Interviewer: The site has a tryptophan on one of its loops, offering a broad aromatic face to a binder. The target is an 8-oxo-dGTP diphosphatase from Eubacteriales, and the binder is an 84-residue minibinder.

Target sequence: MIEYWDIYDESKNKTGQLHQRGLELEDGQYHLVVAIWIRNKNNEILLTKRNPRKLWGDYWECTGGAVIAGEDSIIGAKREVFEEIGIEIIQESLKFLGTTMHKTWFTDTYLLEEDILLSNLKLQSEEVIDVKWVNFDEFNSMCMKDLIVPVVLEQFKHFRNEIFQK

Starting binder: MKTLREKLIEALLKAIMEYADEKADDLDEDEREELRKAVRKILSKKPDDDLYDIANDYYYNGDTSPFEKILDRAESNDDDDDDE

A model of the two together, with the target as the first chain:
Amino acid sequence: MIEYWDIYDESKNKTGQLHQRGLELEDGQYHLVVAIWIRNKNNEILLTKRNPRKLWGDYWECTGGAVIAGEDSIIGAKREVFEEIGIEIIQESLKFLGTTMHKTWFTDTYLLEEDILLSNLKLQSEEVIDVKWVNFDEFNSMCMKDLIVPVVLEQFKHFRNEIFQK
Amino acid sequence: MKTLREKLIEALLKAIMEYADEKADDLDEDEREELRKAVRKILSKKPDDDLYDIANDYYYNGDTSPFEKILDRAESNDDDDDDE
Repeated sequence: MIEYWDIYDESKNKTGQLHQRGLELEDGQYHLVVAIWIRNKNNEILLTKRNPRKLWGDYWECTGGAVIAGEDSIIGAKREVFEEIGIEIIQESLKFLGTTMHKTWFTDTYLLEEDILLSNLKLQSEEVIDVKWVNFDEFNSMCMKDLIVPVVLEQFKHFRNEIFQK
Repeated sequence: MKTLREKLIEALLKAIMEYADEKADDLDEDEREELRKAVRKILSKKPDDDLYDIANDYYYNGDTSPFEKILDRAESNDDDDDDE
């Protein structure tokens, strides 16, 4: 299946152009990705472990992915949560934390408070091979062991005061 | 603890060699190891920003065209013609 993205300019406005996933972006062109940090009532965040065959195989990350053509950021975030976790959420449940700008993409980062029973999840083994809840100390231990995807760790650091409750 | 540069090179080297394994009909062990050394050498010359961009583009986009360029360069006997 061919996936298309809307192209954004430096001011994060859609240009009206579409981009086919897998093709090189030109200077001044951006696509949009979303990152969703999911926190439960015990102040734990949900991490998923990448399939060993993928880049950063066996590393852990938050929920996320590319916003596809025709979606806005929140619709893309809702879709990614459903695809990865199997939960239909309402848009008001997503708390927007902020946008970070990168060389050829923007990341919109969200917080979602949800209690999820992990035994009910259906993992797609081509993408994700494990899932777990971790508290702040466990997350830091994983960082010290080089277990977190580096760009995901940068994103965490940018929003650290908002991802875990104080 | 590894630096980000070291992690990027190791992750990219693994991904590129896995890509090469999928494309090739039976690289023998000596050929594979020579290719691996050449790929590592090319990656080791790249600036940090280039390594980060290649890794993140593949992470988000799945684009293997940078891998193909690196493999073509690694398989060439020419000293590096940096057209790309």

How does the binder meet that tryptophan, and what is the evidence?

Designer: The tryptophan is target W56, and the binder's first helix lies against it. The third helix runs past target W105 and V151. All structures and outcomes here are computed, so each verdict reflects a model's scoring and no laboratory measurement.

Interviewer: The first trial is K7R, in helix 1. What happens?

Designer: Predicted affinity increases, and R7 enters the working design. Like lysine, arginine rests on target W56 and forms a salt bridge with D146, while binder M1 loosens its contact with target M144. The flat guanidinium group may suit the tryptophan ring, but the contacts alone don't explain the gain.

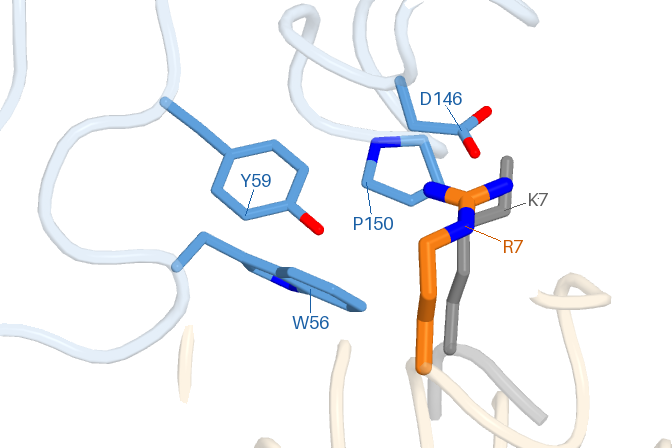
K7R with target W56, Y59, D146 and P150; close-ups show the old side chain in gray, the new in orange and target residues in blue. These views use one predicted model apiece and draw its polar contacts as dashes; only those that persist from model to model count as bonds in the text.

Interviewer: What about N61S/D63N, at the end of helix 3 and in the following loop?

Designer: The pair gives a predicted gain, and both replacements stay. S61 keeps the contact with target W5 and the backbone hydrogen bond to G22, but lacks asparagine's side-chain bonds to the backbone of G22 and L23. Position 63 still lies against target E24, now without a negative charge. That may ease repulsion, though neither replacement is tested alone.

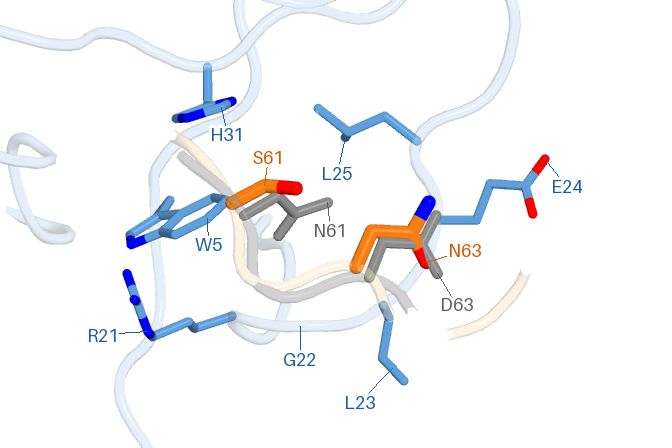
N61S/D63N with target W5, G22, L23 and E24.

Interviewer: And E18Y, in helix 1?

Designer: Predicted binding is about the same, so E18 stays. The glutamate only grazes target R53, whereas tyrosine settles against it. Closer contact by itself seems insufficient.

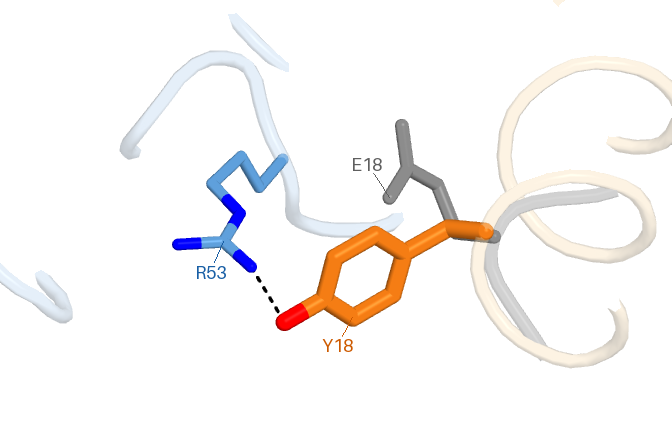
E18Y with target R53.

Interviewer: How does E18I fare?

Designer: It is superior by the score, and I18 joins the working design. Isoleucine also settles against target R53, whose chain offers nonpolar surface. Since tyrosine makes that contact without benefit, a compact, branched shape may be what counts.

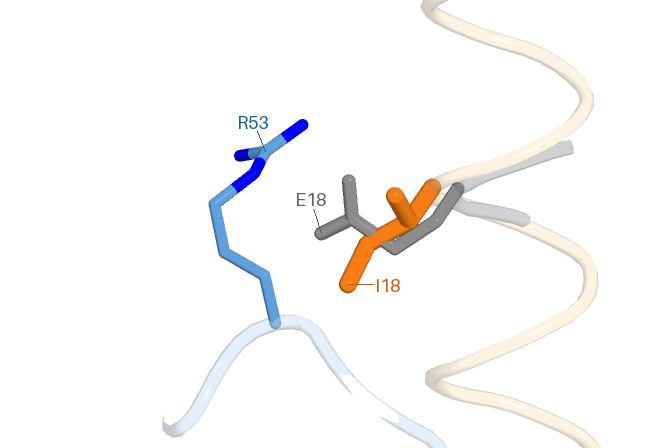
E18I with target R53.

Interviewer: Staying in helix 1, what does A15S do?

Designer: Predicted affinity hardly moves, and A15 is retained. Alanine brushes target L55, and serine brushes both K54 and L55. The added hydroxyl finds no hydrogen-bond partner on the target.

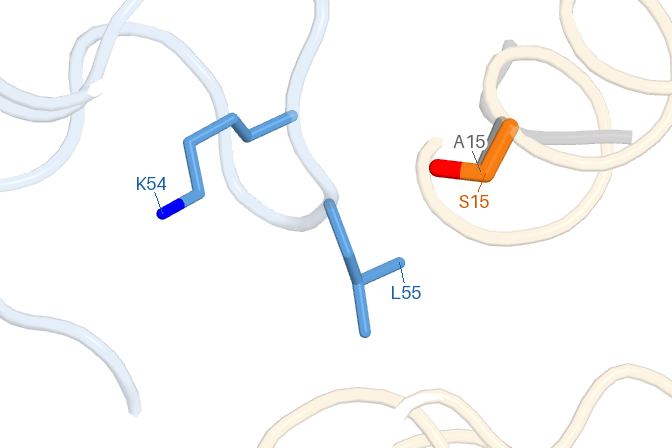
A15S with target K54 and L55.

Interviewer: And Y60E, in helix 3?

Designer: The score is essentially level, so Y60 remains. Tyrosine lies against target V33, W105 and V151. Glutamate keeps the first two, loses V151 and adds a backbone hydrogen bond to H31. That bond may offset the lost nonpolar contact.

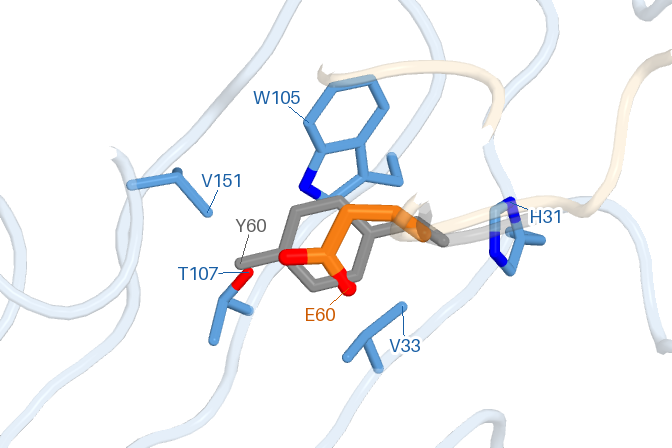
Y60E with target H31, V33, W105 and V151.

Interviewer: What comes of R7L/Y52R, in helices 1 and 3?

Designer: There is no clear predicted gain or loss, and neither is adopted. L7 still contacts target W56 and D146 but cannot form the salt bridge. R52 has no stable contact to replace tyrosine's hydrogen bond to target E154, and binder S65 loses its bond to target E24. These polar links look dispensable, although the two replacements could mask each other.

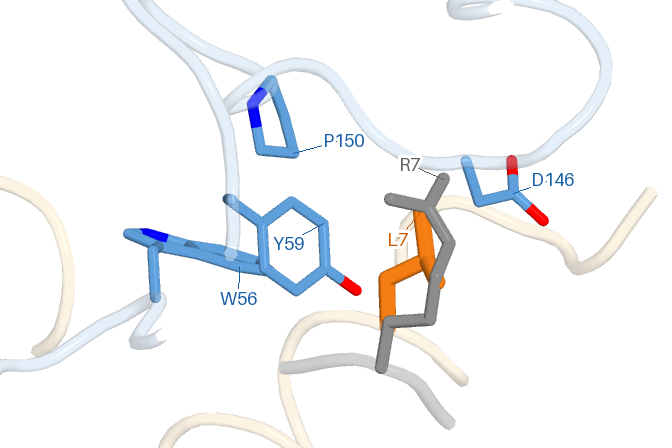
R7L with target W56, Y59, D146 and P150.

Interviewer: How about F67Y, in helix 4?

Designer: Predicted binding is weaker, so F67 is kept. Phenylalanine has no lasting contact with the target, and tyrosine only skims target L55. That doesn't account for the loss. Perhaps the hydroxyl disturbs the binder's own packing.

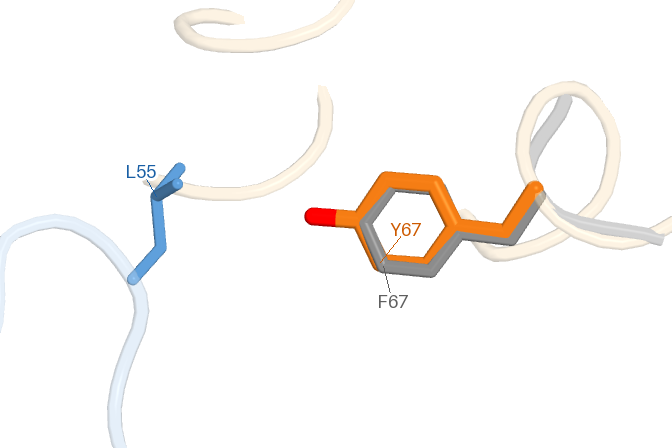
F67Y with target L55.

Interviewer: And Y59Q, in helix 3?

Designer: Predicted affinity decreases, and the working design keeps Y59. This tyrosine fits against target R50, V149 and V151 and hydrogen-bonds to target E61. Glutamine makes only glancing contacts with those residues and with L55 and W56. It can form hydrogen bonds, but probably lacks the reach and broad surface to fill this space.

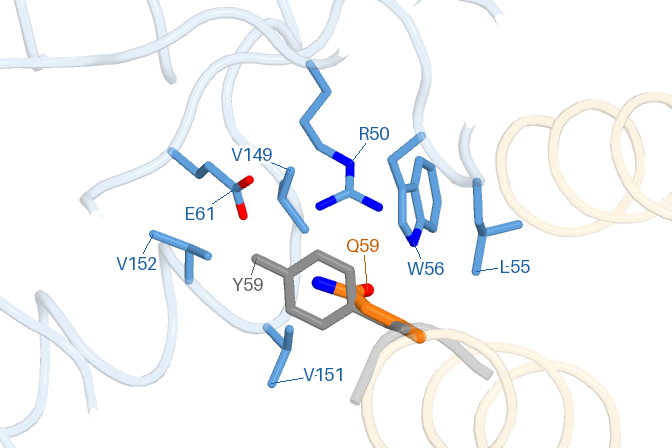
Y59Q with target R50, L55, W56, E61, V149 and V151.

Interviewer: What if the replacements are M1H/Y60E?

Designer: The predicted result is a tie, and both are left out. At the binder's N-terminus, methionine brushes target M144 and D146, while histidine hydrogen-bonds to D146. E60 again trades target V151 for a backbone bond to H31. Since Y60E alone is also neutral, the histidine's bond appears to add little.

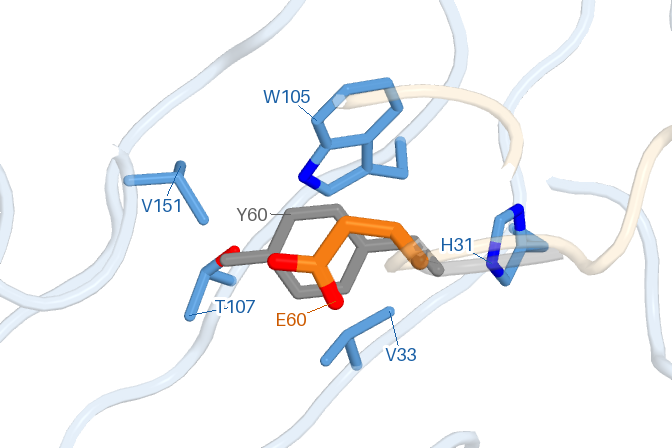
Y60E with target H31, V33, W105 and V151.

Interviewer: And M1H/N56A, which includes a position in the middle of helix 3?

Designer: That brings a large predicted loss, and the working design stands. H1 now has no consistent target contact. A56 still touches target W105 and V151, as asparagine does, but the surroundings shift. Binder Y52, A55 and D57 pick up contacts with target V151, W56 and W105, respectively. Meanwhile, binder R7 leaves target W56, and binder D53 loses its salt bridge to target K103. M1H is tolerated alongside Y60E, so suspicion falls on N56A, whose smaller side chain may let the binder sit differently.

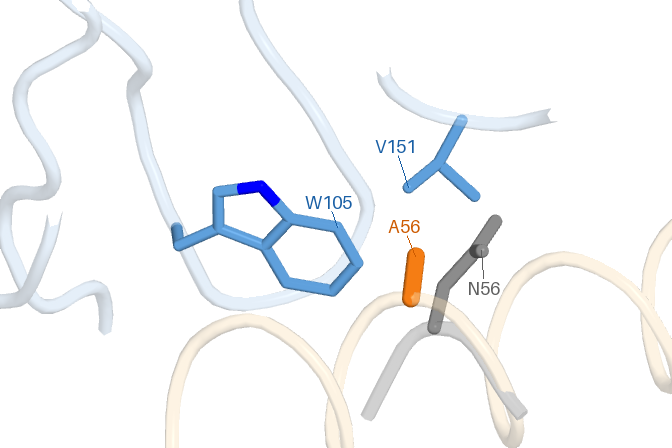
N56A with target W105 and V151.

Interviewer: Next door, what does A55S do?

Designer: It is predicted to bind about as well, and A55 stays. Alanine lightly touches target L55, and serine adds a faint contact with W56. These largely nonpolar neighbors seem to offer a hydroxyl little.

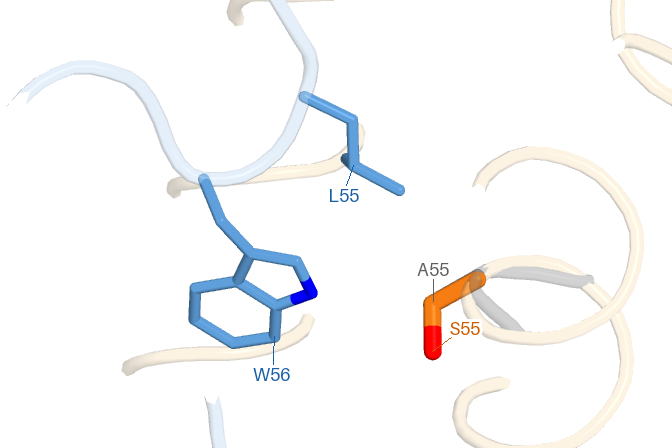
A55S with target L55 and W56.

Interviewer: How does K14M turn out, in helix 1?

Designer: Predicted affinity is effectively unchanged, so K14 remains. Lysine hydrogen-bonds to the backbone of target P52. Methionine gives that up and grazes P52, R53, K54 and G57. Either the bond is worth little or the light contacts compensate.

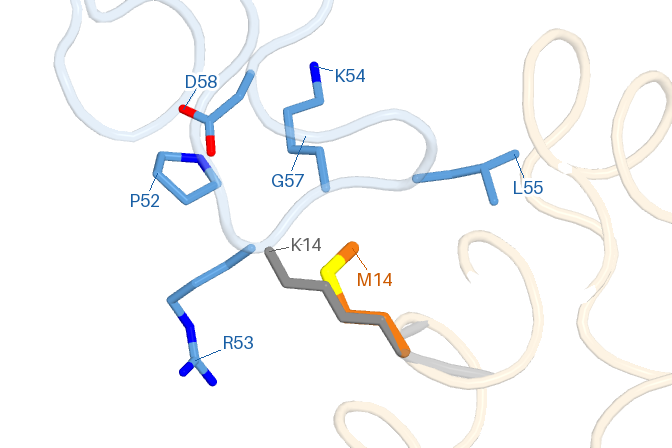
K14M with target P52, R53, K54 and G57.

Interviewer: And L8R, in the same helix?

Designer: The score doesn't separate them, and L8 is retained. Both side chains lie against target W56. Arginine's long chain can plausibly stand in for leucine, while its charge gains no salt bridge.

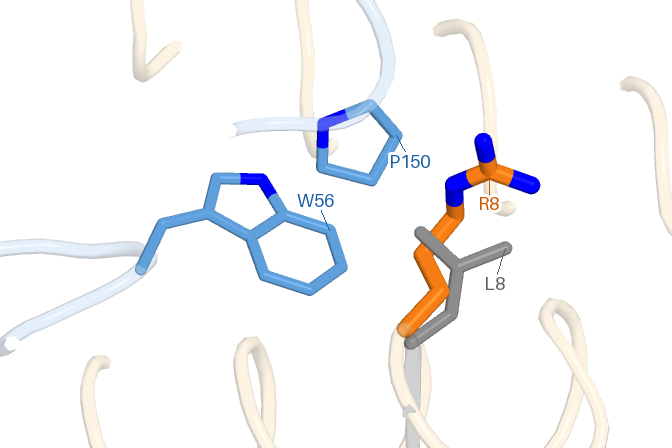
L8R with target W56 and P150.

Interviewer: What about Y52W/N56A, both in helix 3?

Designer: The pair is predicted to bind far worse, and neither is taken forward. W52 exchanges the hydrogen bond to target E154 for packing against P150, V151 and E154. A56 keeps target W105 but loses V151, and binder S61 gains a hydrogen bond to target H31. Once again, binder R7 leaves target W56 and the salt bridge from binder D53 to target K103 breaks. The repeated pattern suggests N56 helps position the interface, though N56A is never tested alone.

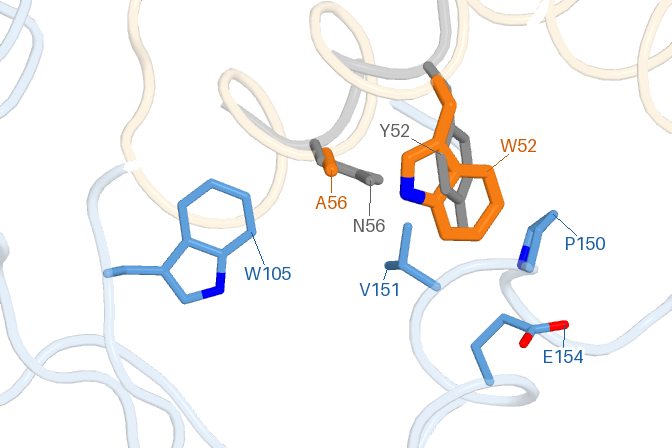
Y52W/N56A with target W105, P150, V151 and E154.

Interviewer: And Y52H?

Designer: Predicted binding holds steady, and Y52 stays. The shorter histidine loses the hydrogen bond to target E154 and makes no persistent contact of its own. As with R7L/Y52R, that bond appears to contribute little.

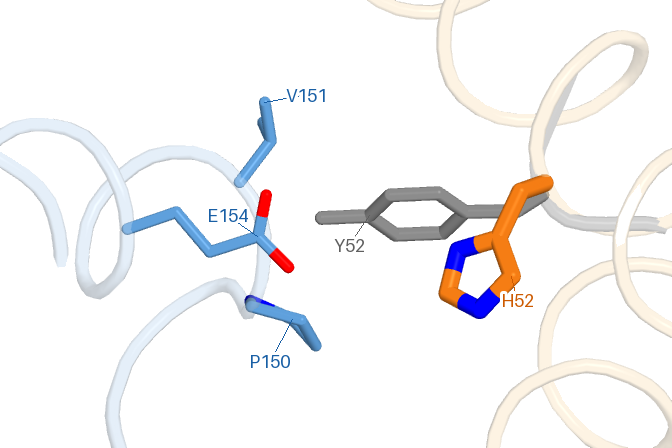
Y52H with target P150, V151 and E154.

Interviewer: Which design is best overall?

Designer: The one carrying K7R/E18I/N61S/D63N. It is predicted to bind far better than the starting binder, with a confidently modelled interface. Binder E22 also forms a salt bridge with target R53, beside the I18 contact.

Final binder: MKTLRERLIEALLKAIMIYADEKADDLDEDEREELRKAVRKILSKKPDDDLYDIANDYYYSGNTSPFEKILDRAESNDDDDDDE

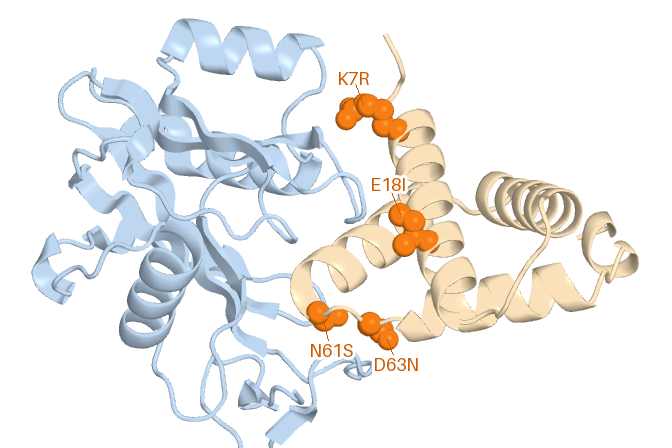
The final complex, with the target in pale blue, the binder in pale orange and side chains that differ from the start as orange spheres.

Interviewer: So what does this target want from a binder?

Designer: In helix 3, the predictions favor tyrosine at 59, with its ring against target R50, V149 and V151 and its hydroxyl reaching E61. They also favor keeping asparagine at 56, against target W105 and V151. At the end of that helix, they prefer S61 and an uncharged N63 as a pair, near target W5 and E24.

In helix 1, binder residues 7, 8 and 11 cover target W56. Arginine is favored over lysine at 7, though its salt bridge may be optional, and a compact hydrophobic isoleucine at 18 suits target R53.

Binder positions 1, 8, 14, 15, 52, 55 and 60 each tolerate an alternative without predicted benefit, so an extra contact or hydrogen bond is no guarantee of improvement. The predictions argue against glutamine at 59, tyrosine at 67 and, most strongly, the combinations that shrink N56 to alanine.